The target is a DUF2188 domain-containing protein from a Hyphomicrobiales bacterium, or possibly one domain of it: MGPSTYRVQFIDDKGEFAFTEPSDRENAIVEACSLRLRFMVQAIVDDVTGDVVMSAEEIRAEAQRRESSSRSLTN

The starting binder is an antibody Fv: VH: QVQLVQSGAEVKKPGASVKVSCKASGYTFTDHPMHWVRQAPGQRPEWMGWIKTDSGYAKYSQKFQDRVNLTRDTSASTVFMELINLRFEDTAIYYCIRITGAVPWGQGTLVTVSS VL: EIVLTQSPLSLPVTLGQPASISCRSSQDFSDDLDLSALNWFQQRPGQSPRRLIYKVSSRDSGVPDRFSGSGSGTDFTLRISRVEAEDIGVYYCMQIGLNSLTFGQGTRLEIK

Predicted structure:
Amino acid sequence: MGPSTYRVQFIDDKGEFAFTEPSDRENAIVEACSLRLRFMVQAIVDDVTGDVVMSAEEIRAEAQRRESSSRSLTN
Amino acid sequence: QVQLVQSGAEVKKPGASVKVSCKASGYTFTDHPMHWVRQAPGQRPEWMGWIKTDSGYAKYSQKFQDRVNLTRDTSASTVFMELINLRFEDTAIYYCIRITGAVPWGQGTLVTVSS
Amino acid sequence: EIVLTQSPLSLPVTLGQPASISCRSSQDFSDDLDLSALNWFQQRPGQSPRRLIYKVSSRDSGVPDRFSGSGSGTDFTLRISRVEAEDIGVYYCMQIGLNSLTFGQGTRLEIK
Repeated sequence: MGPSTYRVQFIDDKGEFAFTEPSDRENAIVEACSLRLRFMVQAIVDDVTGDVVMSAEEIRAEAQRRESSSRSLTN
Repeated sequence: QVQLVQSGAEVKKPGASVKVSCKASGYTFTDHPMHWVRQAPGQRPEWMGWIKTDSGYAKYSQKFQDRVNLTRDTSASTVFMELINLRFEDTAIYYCIRITGAVPWGQGTLVTVSS
Repeated sequence: EIVLTQSPLSLPVTLGQPASISCRSSQDFSDDLDLSALNWFQQRPGQSPRRLIYKVSSRDSGVPDRFSGSGSGTDFTLRISRVEAEDIGVYYCMQIGLNSLTFGQGTRLEIK
């Protein structure tokens, strides 16, 4: 069994379900935070099962936490 | 040219099952999920479920979750929809679709359930 | 579960006149949902549905500019600025959820 991989599930610019390439959890979170700037990000899901690992609400909260941490580091 | 080509019409008795195929061409099959929708005469389109074609996991509407199974064969670029324990009200045209204006729906498969 | 309610269900119009079709969602799209989830479809007699509008207001390729979509929150509208004979058919709104598609009950557009 390889390590768990995840995808960001979102609605693309043509209104269709879209998924990022499989990646580890941290990369998936980074991709989700970036994608939500332009797209409707629905969840981070397990690549194999499709189970929701991080909801849209949790992704938004995490994006806010990362922005706060980034500003703190520049102080 | 992107196409979704479905298997032919079926006539079934109540209690039987049906398996409809949908062959995709003109795009990378594993990049896009496939949805199944049916439309009974005079009714709105009714979503049945979708399958993620690269991993094979599927999600189903609550109405159909006990009777529908979606599978795929990636080597044939084909998705299958199986509906079991058929009833008269399952008489409908069944469509495979991608949700975009650039890809026509499958041509539809009429499934008629009659005694 | 999202429910989409269209009004009117039957819409007789005179050729060349405007038409408007409403779609109301049981869930508010303005908070955590992107407007990209709301679509409009046209089904001409004897044909499969065709997408006209996605992301509330974006026209698909080949859709005439007399069709426009608008709305926010729970209330959405498809407008035809000047109805033509080819516009006869049934119009559906459709919302894309996390793991679902939901269609409205349809609005039958017909010429008076």

The site spans strand residues, including Arg7, Ile11, Glu16, Phe17, Phe19, Met40 and Gln42, the loops around Lys14 and Thr49, and helical residues such as Arg38 and Arg60. Antibody residues are marked VH or VL and numbered sequentially along each chain; unmarked residues are the target's. Every structure and binding outcome here is computed, not measured. Each variant is built from the best design so far, the incumbent, and compared with it.

What happens when CDR-L3 takes VL Leu98→Val and VL Asn99→Gly together? Predicted binding is greatly reduced. VL Leu98 packs against Gln42 and hydrogen-bonds through its backbone to Gln9, which VL Asn99 only grazes. The variant has no reliable pose. A shorter side chain beside a flexible glycine may unsettle the loop, though either mutation could be responsible.

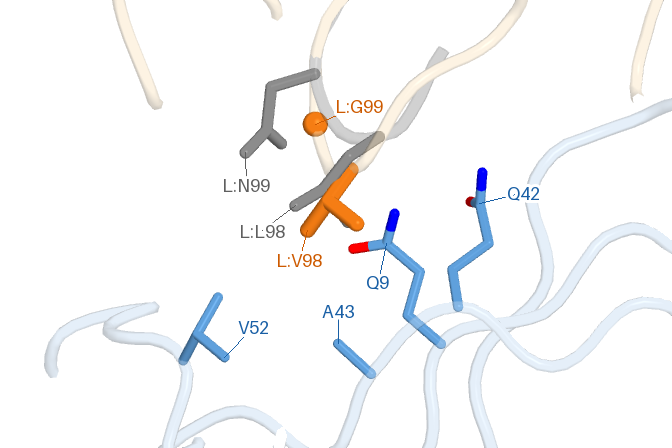
VL Leu98→Val and VL Asn99→Gly near Gln9 and Gln42, with old side chains gray, new ones orange and target residues blue. In every panel, a dashed line is a polar contact in that particular model; the discussion ignores those that don't recur across predictions.

How does VH Asp54→Pro fare in CDR-H2? It reduces predicted binding. The aspartate makes no lasting target contact, so contacts do not explain why the pose becomes uncertain. Proline's restricted backbone may suit this loop poorly.

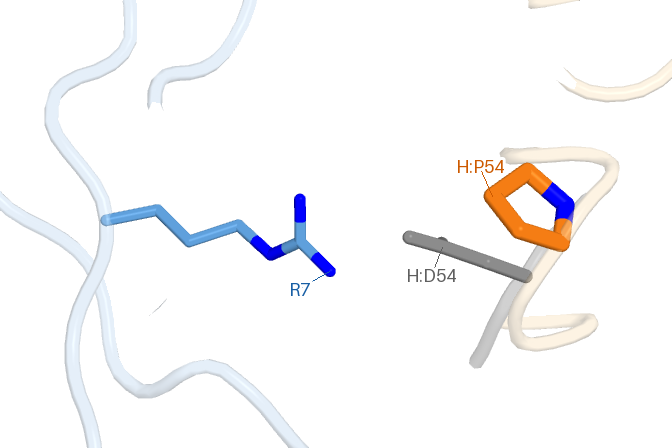
VH Asp54→Pro near Arg7, with the variant overlaid on the incumbent's pose.

What comes of pairing VL Ile96→Leu with VL Asn99→Leu? Predicted binding is sharply reduced. VL Ile96 rests against the hydrophobic Ile11 and Phe17, and the variant cannot be placed with confidence. Leucine's different branching might spoil that fit, but replacing the polar asparagine near Gln9 could also matter.

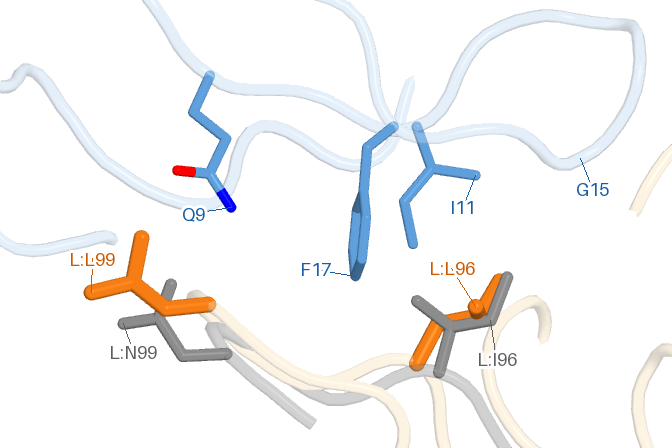
VL Ile96→Leu and VL Asn99→Leu near Gln9, Ile11 and Phe17.

What do VH Lys52→Arg and VH Tyr57→Gly do to CDR-H2? They greatly reduce predicted binding, leaving no dependable pose. Arginine keeps a positive charge close to the likewise positive Arg7, while glycine removes the ring that lies against Val48, Thr49 and Gly50. Losing that packing is a plausible cause, although the two effects cannot be separated.

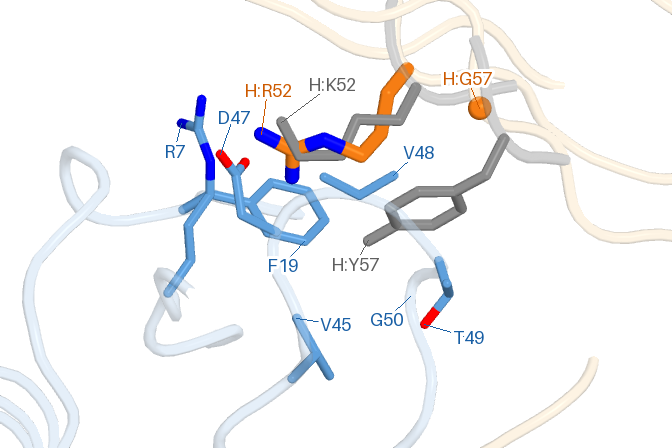
VH Lys52→Arg and VH Tyr57→Gly overlaid on the incumbent's pose, near Arg7, Val48, Thr49 and Gly50.

How does the interface respond to VH Tyr57→Ser with VL Tyr54→Val? Again, predicted binding is much reduced. The VH tyrosine covers the Thr49 loop, and the VL tyrosine, a framework residue, lies against Lys14. Both replacements offer less surface for packing, which may be why no clear pose emerges.

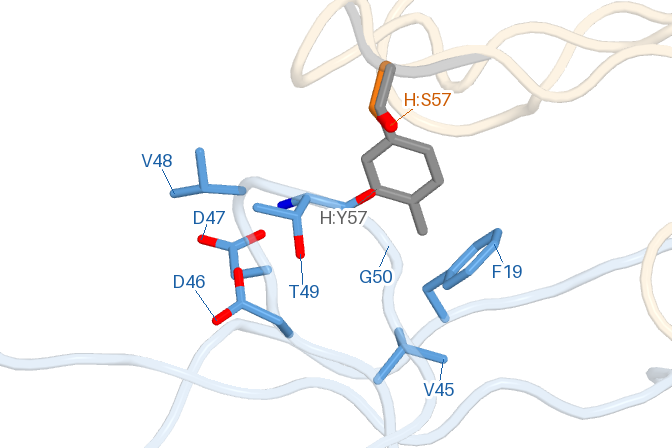
VH Tyr57→Ser overlaid on the incumbent's pose, beside Val48, Thr49 and Gly50.

And VH Tyr57→Leu combined with VL Asn99→Leu? The result is a large reduction in predicted binding, with the pose unresolved. Leucine is hydrophobic but lacks a flat face to lay against Thr49 and Gly50. The accompanying mutation near Gln9 prevents a verdict on either position alone.

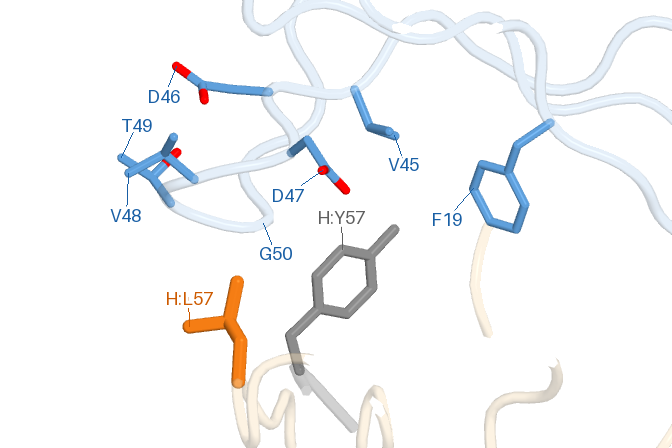
VH Tyr57→Leu beside Val48, Thr49 and Gly50.

What does VH Ile99→Leu do in CDR-H3? Predicted binding is steeply reduced. The isoleucine only brushes Gly15 and Glu16, yet its isomer gives no trustworthy pose. Such light contacts explain little; side-chain shape may affect how the loop sits.

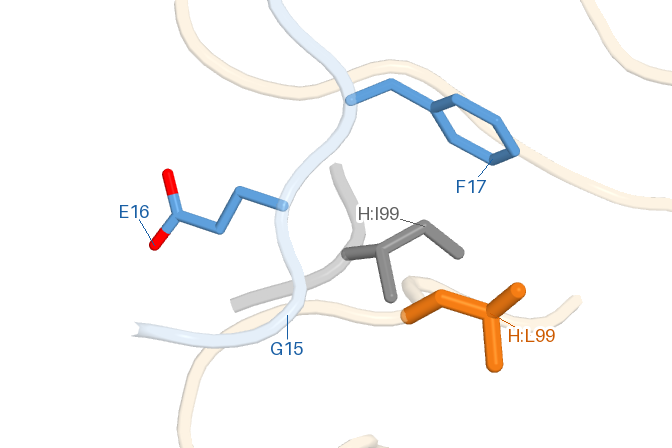
VH Ile99→Leu near Gly15, Glu16 and Phe17.

What follows from VL Gly97→Leu in CDR-L3? Predicted binding is heavily reduced, and the binder's placement becomes uncertain. The glycine backbone hydrogen-bonds to Gln42. A bulky side chain probably obstructs that close approach or disfavors the backbone shape it requires.

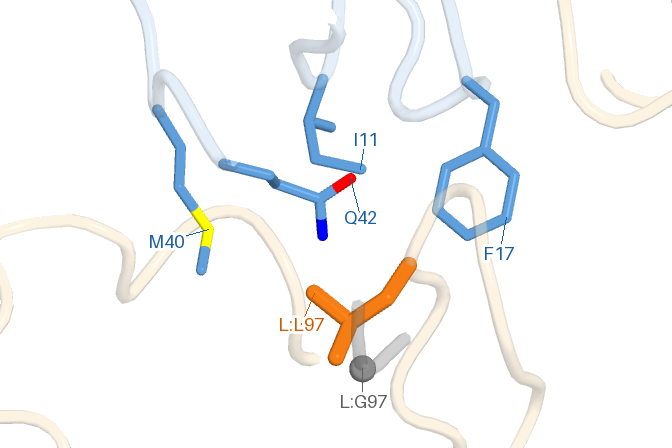
VL Gly97→Leu overlaid on the incumbent's pose, near Met40 and Gln42.

What is the effect of VL Asp32→Ser in CDR-L1? Predicted binding is reduced. The aspartate forms a salt bridge with Arg60, which neutral serine cannot reproduce. The variant lacks a reliable pose, suggesting that negative charge here helps position the loop.

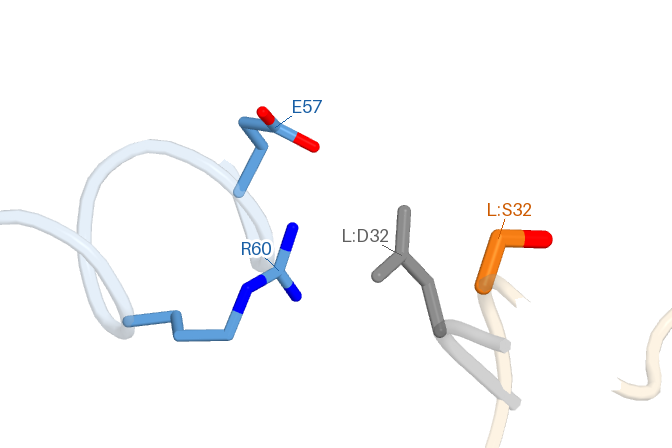
VL Asp32→Ser overlaid on the incumbent's pose, near Glu57 and Arg60.

Where does VL Tyr54→Gln lead on its own? To greatly reduced predicted binding, with no settled pose. An aromatic ring can cradle the long hydrocarbon stretch of Lys14, and flexible, polar glutamine is probably a poor substitute.

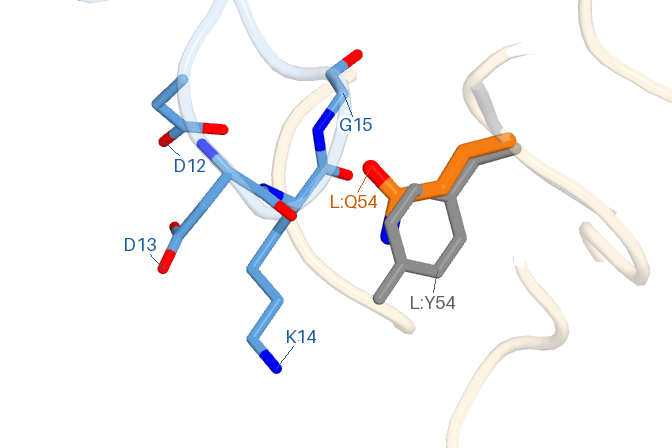
VL Tyr54→Gln overlaid on the incumbent's pose, near Asp13, Lys14 and Gly15.

How about VH Tyr57→His alone? Predicted binding is strongly reduced here too, and the pose is doubtful. Histidine's smaller, more polar ring apparently cannot replace tyrosine against Val48, Thr49 and Gly50. This isolates the position's importance, and the starting design remains the incumbent.

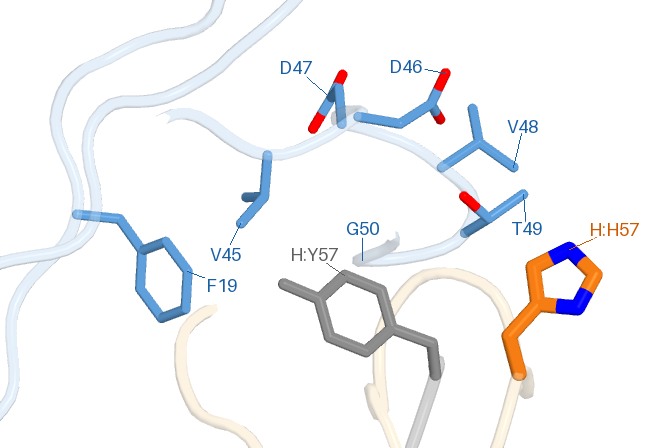
VH Tyr57→His beside Val48, Thr49 and Gly50.

What happens with VH Ile99→Ala? Predicted binding is greatly improved, and this variant becomes the incumbent. Alanine only skims Glu16 and Phe17, much as isoleucine skimmed Gly15 and Glu16. The gains lie elsewhere: VH Pro33 packs against Phe17, while VH Ser55 and VH Lys59 hydrogen-bond to the backbones of Asp47 and Thr49, respectively. Removing bulk may let VH seat itself better, which would also fit the result with leucine.

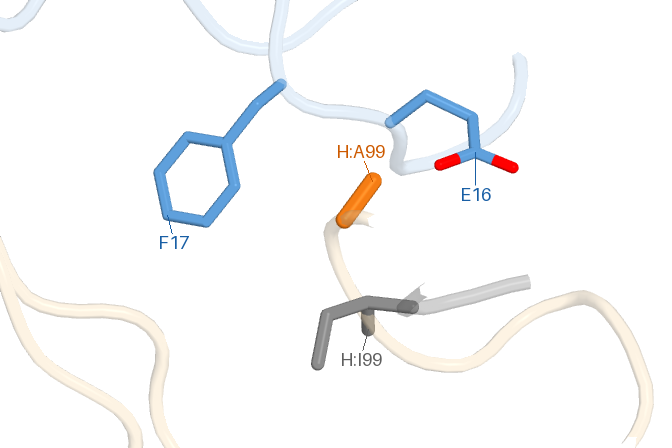
VH Ile99→Ala near Glu16 and Phe17, with the old binder overlaid on the new pose.

With that alanine in place, what do VL Leu33→Phe and VL Ser36→Phe bring to CDR-L1? They improve predicted binding, and both are carried into the new incumbent. VL Phe33 keeps leucine's contacts with Arg38 and Phe39 and adds Leu37 and Met40. Where serine touched just Ile11, VL Phe36 also reaches Asp12, Asp13, Phe39 and Met40. VH Pro33 loses its contact with Phe17. The rings likely cover a largely hydrophobic patch more fully, though neither can be credited alone.

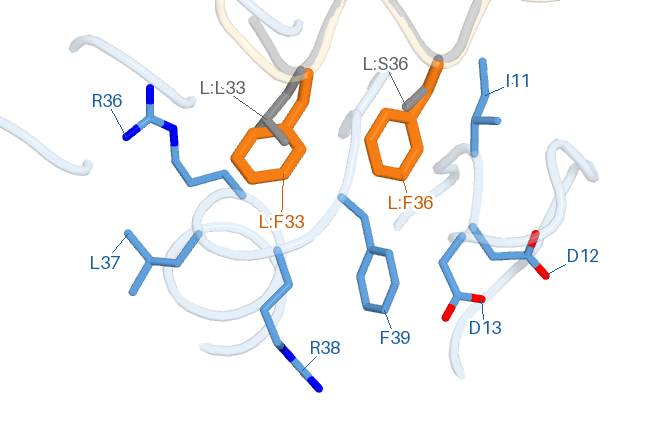
VL Leu33→Phe and VL Ser36→Phe near Ile11, Asp13, Leu37, Arg38 and Phe39.

How does this incumbent take VL Leu98→Asp? Predicted binding is severely reduced. The backbone hydrogen bond to Gln9 disappears, and packing on Gln42 dwindles to a faint touch. VH Thr100 gains contact with Gly15, but VH Lys52 stops packing on Arg7 and VH Ser55 loses its hydrogen bonds to Asp47. A short, charged side chain seems unable to hold CDR-L3 in place, with effects reaching VH.

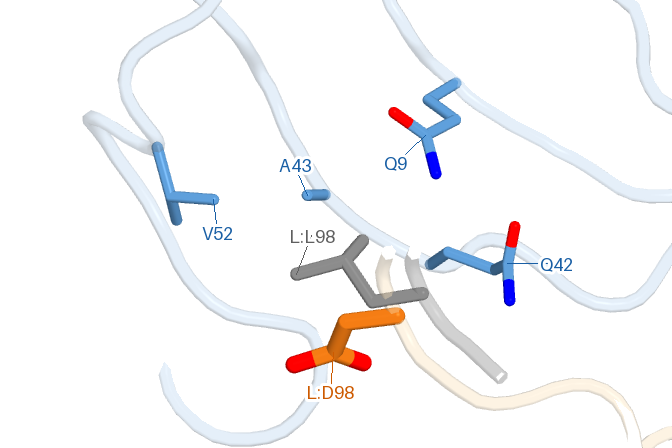
VL Leu98→Asp near Gln9 and Gln42.

What does VH Lys52→Leu change? It reduces predicted binding. Leucine removes the like-charge pairing with Arg7 and still packs against Arg7 and Phe19. VH Tyr57 gains a hydrogen bond to the Thr49 backbone, and VL Tyr54 reaches Gly15. However, the bonds from VH Ser55 to Asp47 and from VH Lys59 to Thr49 are lost. Lysine may support the arrangement of CDR-H2 enough to outweigh any repulsion.

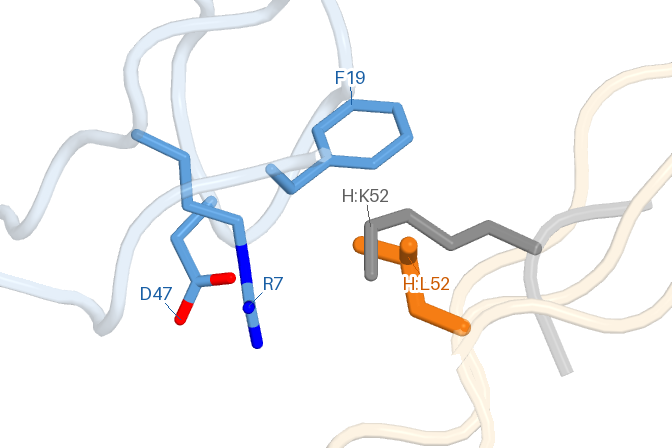
VH Lys52→Leu near Arg7, Phe19 and Asp47.

What results from VH Lys52→Arg together with VL Tyr54→Trp? Predicted binding is greatly reduced. Arginine stays near Arg7 without packing on it, keeps Phe19, and adds a salt bridge and a hydrogen bond to Asp47 and its backbone. Tryptophan extends from Lys14 to Asp13 and Gly15. VH Tyr57 bonds to the Thr49 backbone, and VH Ala99 packs on Glu16. Yet the same VH Ser55 and VH Lys59 hydrogen bonds vanish as with leucine. They may matter more than the added contacts, though either mutation could be at fault.

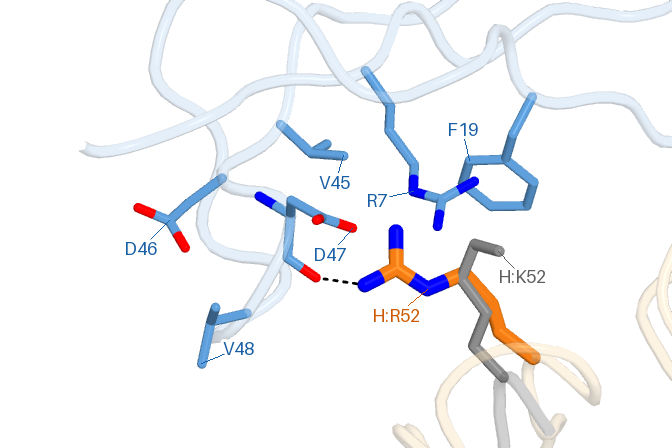
VH Lys52→Arg near Arg7, Phe19 and Asp47.

The best design overall carries VH Ile99→Ala, VL Leu33→Phe and VL Ser36→Phe, with a confidently modelled interface and predicted binding greatly improved over the start: VH: QVQLVQSGAEVKKPGASVKVSCKASGYTFTDHPMHWVRQAPGQRPEWMGWIKTDSGYAKYSQKFQDRVNLTRDTSASTVFMELINLRFEDTAIYYCIRATGAVPWGQGTLVTVSS VL: EIVLTQSPLSLPVTLGQPASISCRSSQDFSDDFDLFALNWFQQRPGQSPRRLIYKVSSRDSGVPDRFSGSGSGTDFTLRISRVEAEDIGVYYCMQIGLNSLTFGQGTRLEIK

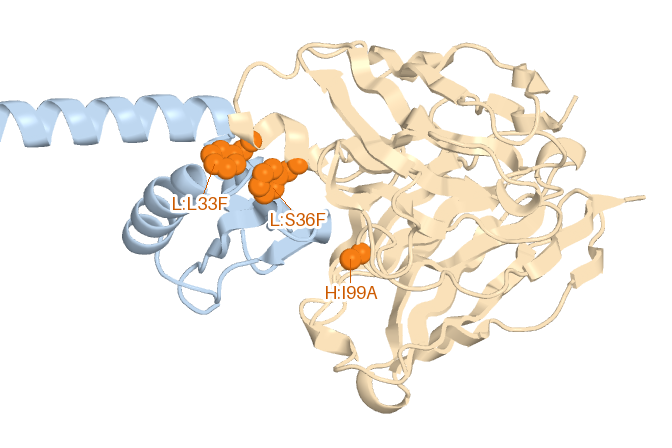
The final complex, with the target pale blue, the binder pale orange and side chains that differ from the start as orange spheres.

Against this target, the predictions favor broad hydrophobic coverage edged with hydrogen bonds. Phenylalanines at VL 33 and 36, tested as a pair, cover Ile11, Phe39 and Met40. VH His35, VL Ile96 and VL Leu101 meet Phe17, while VH Pro33 and VH Trp50 meet Phe19. Tyrosine is favored at VH 57, against Thr49 and Gly50, and at VL 54, against Lys14. A small residue suits VH 99, beside the hydrogen bonds from VH Thr100 and VH Ala102 to Glu16.

The predictions also favor keeping VL Gly97 and VL Leu98 for their backbone bonds to Gln42 and Gln9, and retaining VH Lys52 alongside the bonds from VH Ser55 and VH Lys59 to Asp47 and Thr49. Complementary charges complete the final model: VH Asp54 pairs with Arg7, VH Lys59 with Asp51, and VL Asp31 with Arg60, the starting partner of VL Asp32. The changes to avoid, by these predictions, are bulk at VH 99 or VL 97, aspartate at VL 98, proline at VH 54, loss of the charge at VL 32, smaller replacements for either tyrosine, and new contacts that come at the expense of the CDR-H2 hydrogen bonds.